Interviewer: How does a nanobody grip a helical surface crowded with both positive and negative charges, with only a few greasy side chains among them? That is the problem posed by this site on subunit IIA of a Lactobacillales PTS lactose/cellobiose transporter.

The target is: MMKSNTQSNENLDAAMNLIVNGGNARSSAMAAIKAARMGDFETAAAKLAEADTYIKEAHTKETALLTAEASGEPVNITLLMIHGQDHLMNAITIRDLADEFITLYQRQAKQ

The starting nanobody is: QVQLQESGGGLVQPGGSLRLSCAASGTDLEYSSLGWYRQAPGKERELVASIGISGSTTYAESVEGRFTISRDNVKNTLYLQMNSLKPEDTAMYYCRDRSEPSWGQGTQVTVSS

Here is the predicted structure of the unmutated complex.
Amino acid sequence: MMKSNTQSNENLDAAMNLIVNGGNARSSAMAAIKAARMGDFETAAAKLAEADTYIKEAHTKETALLTAEASGEPVNITLLMIHGQDHLMNAITIRDLADEFITLYQRQAKQ
Amino acid sequence: QVQLQESGGGLVQPGGSLRLSCAASGTDLEYSSLGWYRQAPGKERELVASIGISGSTTYAESVEGRFTISRDNVKNTLYLQMNSLKPEDTAMYYCRDRSEPSWGQGTQVTVSS
């Protein structure tokens, strides 16, 4: 099956977007946990907000491909896209856990 | 431009219930971390409930078991179901995308006999 140049470019763009922004989101979420552990809840909140921004950016190119698939256009999956998707899913999970850790450290600090 | 509009506040007796709504435009709530906040007279604004991007929820200790946050991605709307309301729940309630710096006008909840 011959790929169109448009979808091949979209697949690469989506994969790179997932890898870069997903990785940055994970790093920011981990930094938020560290800041909260040190009692710096202002920095913790800022780093969590950074992670949220990176997560929003990570899936933007993928949304176009999902829309195409929903309307019946075949989407070719690459190993690079799978790797990128792993980054995004990990970032989302870590981001939500970081929010829980911030809450935990905030309650602990009030005791 | 992100716009969030709170509604559903009102006057209610202790023990009563209210459901707050937050309609969103300019942002996709499915991939947003969202929260309900409240500010009582003379107090600082506090986080009441949050819902993470994966759908996990957190609650302030004072409302746990009584309030439920939820999100409808089709309607692009955030909700706060408030049950067993107490006078100390009286406050202006705000919804917010936690990555955005601005606040809306809020919706007033008053719990009084």

Designer: Every structure and binding effect here is computed, not measured. Numbering runs sequentially along each chain, not by an antibody scheme. Each round changes the parent sequence, the best nanobody so far.

Interviewer: We begin in CDR2 with S to T at position 54. The serine hydrogen-bonds to target D96 through backbone and side chain. Does the variant hold on more tightly?

Designer: Seemingly yes, by prediction, and it becomes the parent. Threonine keeps both bonds and also packs against D96, probably through its extra methyl group.

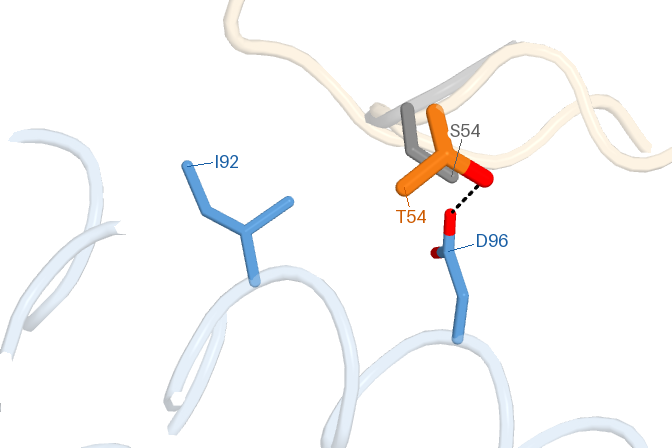
S to T at position 54 beside target I92 and D96, with the old side chain gray, the new one orange and target residues blue. The close-ups each come from a single predicted structure, whose polar contacts are dashed; the discussion ignores those that don't recur across predictions.

Interviewer: In CDR3, S99 rests against target D52 and hydrogen-bonds to K56. What comes of S to W at position 99?

Designer: A large predicted reduction, with no reliable pose. Tryptophan may be too bulky to fit against the helix.

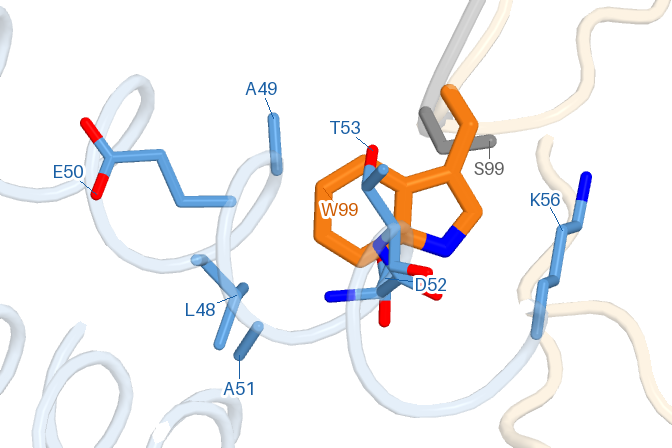
S to W at position 99, overlaid on the parent's pose near target D52, T53 and K56.

Interviewer: Does S to Q at position 32 damage binding? This CDR1 serine only grazes target K56.

Designer: It does, badly, in the prediction, and no convincing complex forms. So faint a contact doesn't explain that.

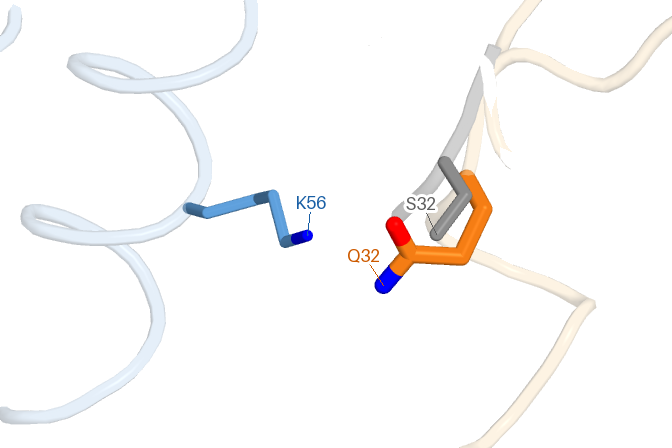
S to Q at position 32, with target K56.

Interviewer: Is S to Y at position 50 an improvement on the parent? That CDR2 serine just brushes target D99.

Designer: No, a long predicted step backward, with the docking uncertain. The ring may crowd the interface.

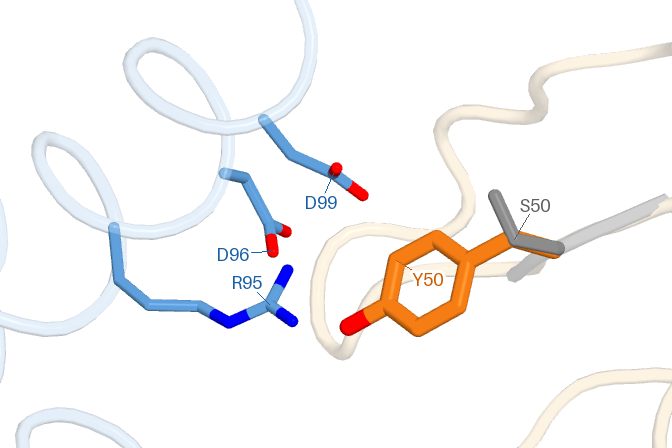
S to Y at position 50, overlaid on the parent's pose near target R95, D96 and D99.

Interviewer: CDR2's I53 lies against target I55 and I92, its backbone bonded to D96. Does I to Q at position 53 tighten the hold?

Designer: Seemingly not; the predicted grip loosens greatly and the placement is doubtful. A polar amide probably suits those isoleucines poorly.

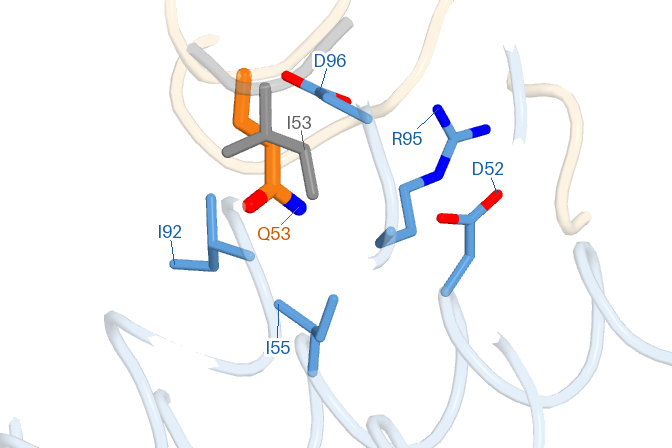
I to Q at position 53, overlaid on the parent's pose near target I55, I92 and D96.

Interviewer: CDR3's R98 forms a salt bridge with target D99 but sits near the like-charged R95. What follows from R to I at position 98?

Designer: A steep predicted reduction, without a dependable pose. The bridge may be worth more than the repulsion costs.

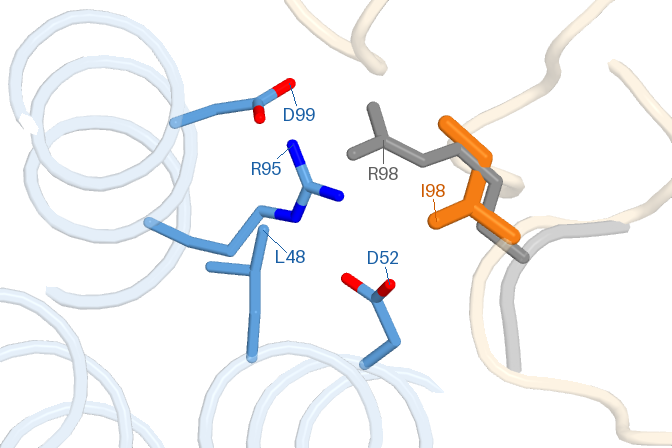
R to I at position 98, overlaid on the parent's pose near target R95 and D99.

Interviewer: Does T to K at position 54 hurt? The threonine bonds to and packs against target D96.

Designer: It does; predicted binding suffers severely, and no clear pose emerges. Lysine complements the charge, but this spot apparently wants a short hydroxyl side chain.

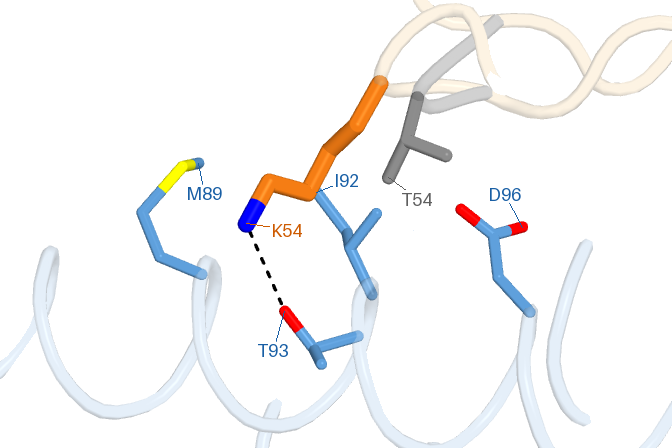
T to K at position 54, with target I92, T93 and D96.

Interviewer: Does I to Y at position 53 beat the parent? Again, the isoleucine touches target I55, I92 and D96.

Designer: Yes, a large predicted improvement, and it is carried forward. Tyrosine keeps those contacts, adds packing against target D52 and R95, and hydrogen-bonds to D52, although nanobody Y31 loses its contact with target H59. A ring with a polar tip likely serves both the greasy patch and its charged rim.

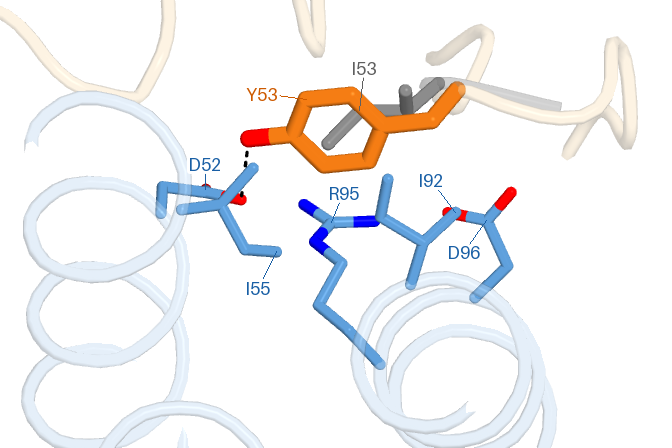
I to Y at position 53, with target D52, I55, I92, R95 and D96.

Interviewer: CDR1's Y31 now has no steady partner. Does Y to F at position 31 strengthen the grip?

Designer: Seemingly not; the predicted grip stays similar, so the parent stands. Phenylalanine settles against target I55, H59 and I92, but those contacts bring no evident gain.

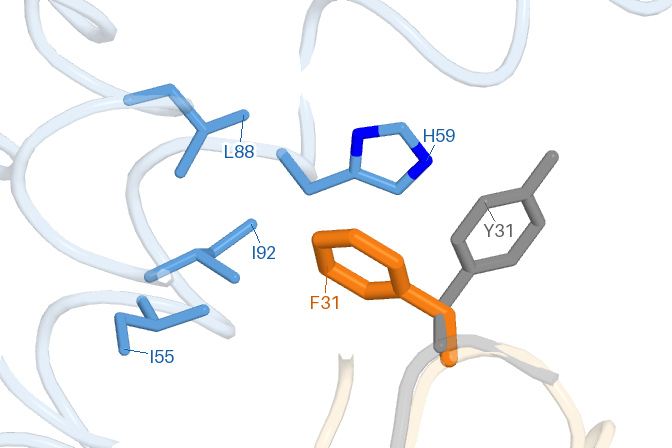
Y to F at position 31, with target I55, H59 and I92.

Interviewer: What results from E to D at position 100? This CDR3 glutamate forms a salt bridge with target K56.

Designer: No meaningful predicted shift, and the glutamate stays. The shorter aspartate loses the bridge, which suggests it contributes little.

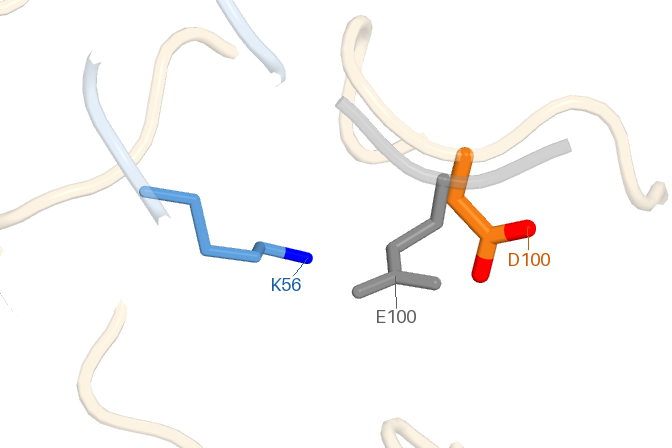
E to D at position 100, with target K56.

Interviewer: Next come E to R at position 30, Y to F at 31 and S to A at 33 in CDR1, with Y to F at 59 in CDR2. E30 and Y31 lack steady contacts, S33 hydrogen-bonds to target R95, and Y59's backbone bonds to target R107. Does the set damage binding?

Designer: It doesn't; predicted binding improves, and all four enter the parent. R30 finds no steady partner, F31 meets target H59, A33 only skims target D52 and R95, and F59 keeps the backbone bond. Nanobody S56 gains a hydrogen bond to target D96. No single change can take the credit.

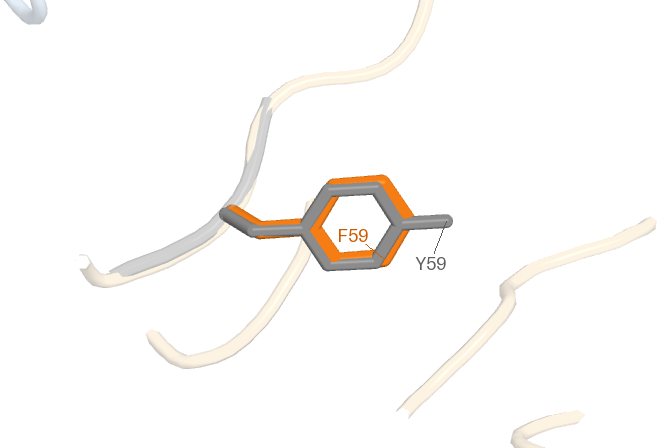
Y to F at position 59, with no target residue close enough to be drawn.

Interviewer: Is Y to R at position 53 an advance? The tyrosine spans target D52, I55, I92, R95 and D96.

Designer: No, a major predicted setback, with no trustworthy pose. Arginine could pair with the aspartates, but probably covers the isoleucines poorly and repels R95.

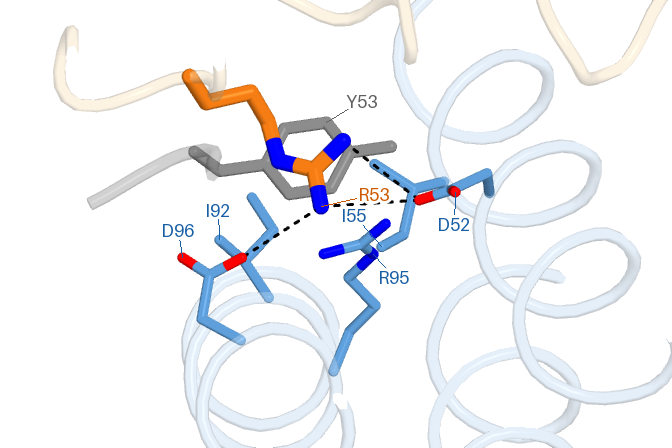
Y to R at position 53, with target D52, I55, I92, R95 and D96.

Interviewer: F59 holds target R107 through its backbone. Does F to D at position 59 hold more tightly?

Designer: Seemingly not; the predicted grip loosens. Aspartate keeps that bond and adds a salt bridge to R107, but nanobody F31 loses target H59 and nanobody S56 loses target D96. The new pair may tug the nanobody out of position.

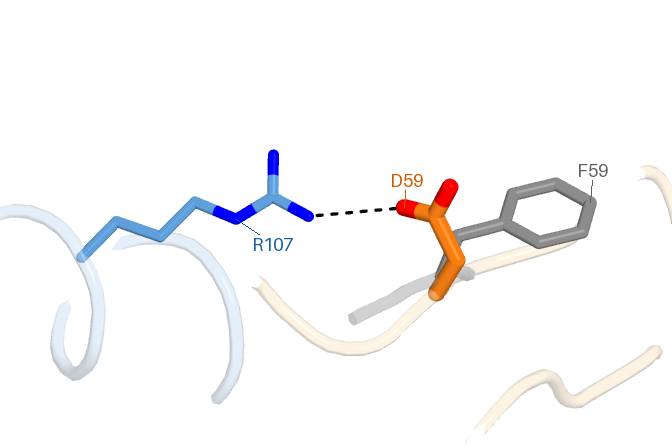
F to D at position 59, with target R107.

Interviewer: Now take Y to L at position 53, T to H at 58, R to Y at 98 and S to D at 99. Y53 covers the patch around target I55, CDR2's T58 and CDR3's R98 engage target D99, and S99 touches target D52. What is the outcome?

Designer: A large predicted reduction, with no credible complex. Several contacts are at stake together, so the blame can't be assigned.

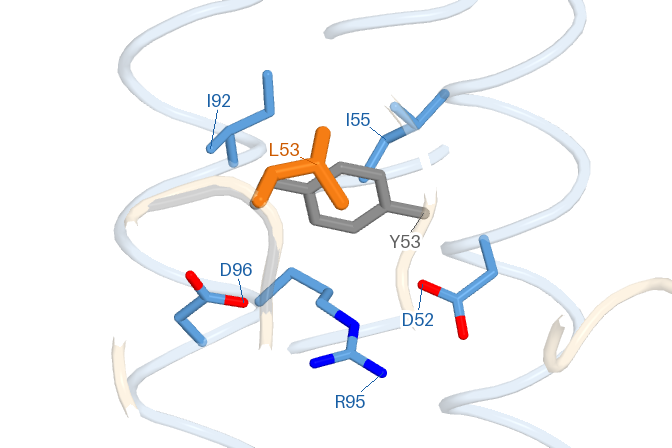
Y to L at position 53, overlaid on the parent's pose near target D52, I55 and I92.

Interviewer: Consider Y to G at position 53, F to I at 59, D to K at 97 and S to A at 99. Y53 covers that same patch, F59 bonds to target R107, CDR3's D97 grazes target K56, and S99 meets target D52. Is binding harmed?

Designer: Yes, heavily, in the prediction, and the pose is unresolved. Losing the tyrosine ring is a plausible cause, though nothing isolates it.

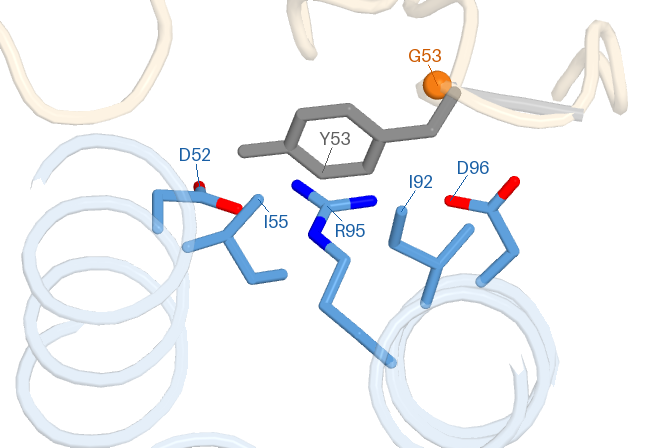
Y to G at position 53, overlaid on the parent's pose near target D52, I55 and I92.

Interviewer: Does S to I at position 99, where serine rests on target D52, improve on the parent?

Designer: No, it is predicted to be far worse. Isoleucine packs against target D52 and K56, but nanobody S50 and T58 lose target D99, and nanobody S56 loses target D96. Extra bulk here may lever CDR2 away.

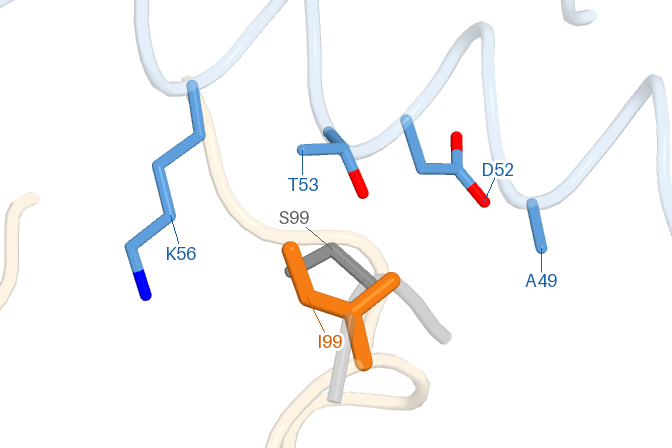
S to I at position 99, with target D52, T53 and K56.

Interviewer: Does F to W at position 59, whose backbone bonds to target R107, give a firmer hold?

Designer: Seemingly not; the predicted grip weakens. Tryptophan only brushes target T103 and R107, the backbone bond goes, and framework residue E61 stops packing against R107. The larger ring may displace this stretch of the nanobody.

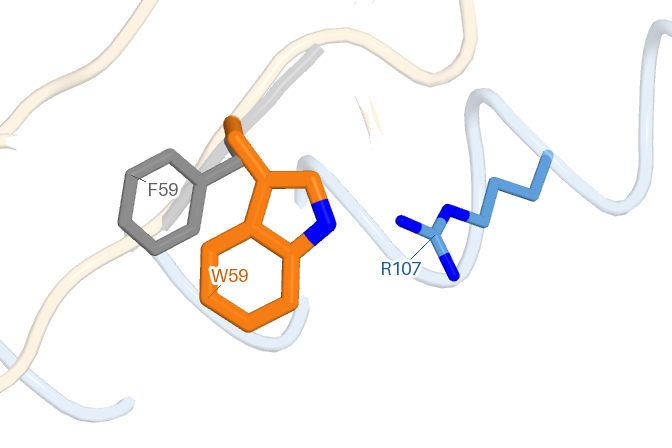
F to W at position 59, with target R107.

Interviewer: Which design comes out best overall?

Designer: The round eleven design, with R30, F31, A33, Y53, T54 and F59. It is predicted to bind far better than the start, with a confidently modelled interface.

Its sequence is: QVQLQESGGGLVQPGGSLRLSCAASGTDLRFSALGWYRQAPGKERELVASIGYTGSTTFAESVEGRFTISRDNVKNTLYLQMNSLKPEDTAMYYCRDRSEPSWGQGTQVTVSS

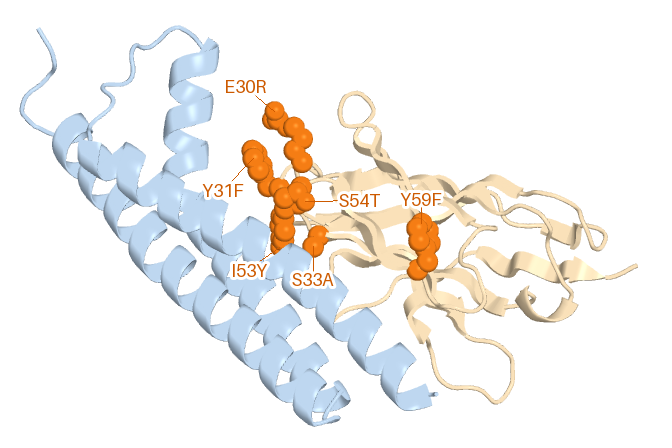
The whole final complex, target pale blue and nanobody pale orange, with side chains that differ from the start as orange spheres.

Interviewer: So what does this target want from a binder?

Designer: The predictions favor an interface built on CDR2. Position 53 wants tyrosine, covering target I55 and I92 while bonding to D52. Small hydroxyl residues suit the target's aspartates, with T54 and S56 at D96, and S50 and T58 at D99. Nanobody F59, E61 and E64 engage target R107. In CDR3, the predictions favor keeping arginine at 98 and a small serine at 99, while 100 tolerates either acid, and CDR1's position 31 accepts tyrosine or phenylalanine.

They disfavor bulk at 32, 50 and 99, glutamine or arginine at 53, lysine at 54, and aspartate or tryptophan at 59. On this charged surface, fit appears to matter more than adding an opposite charge.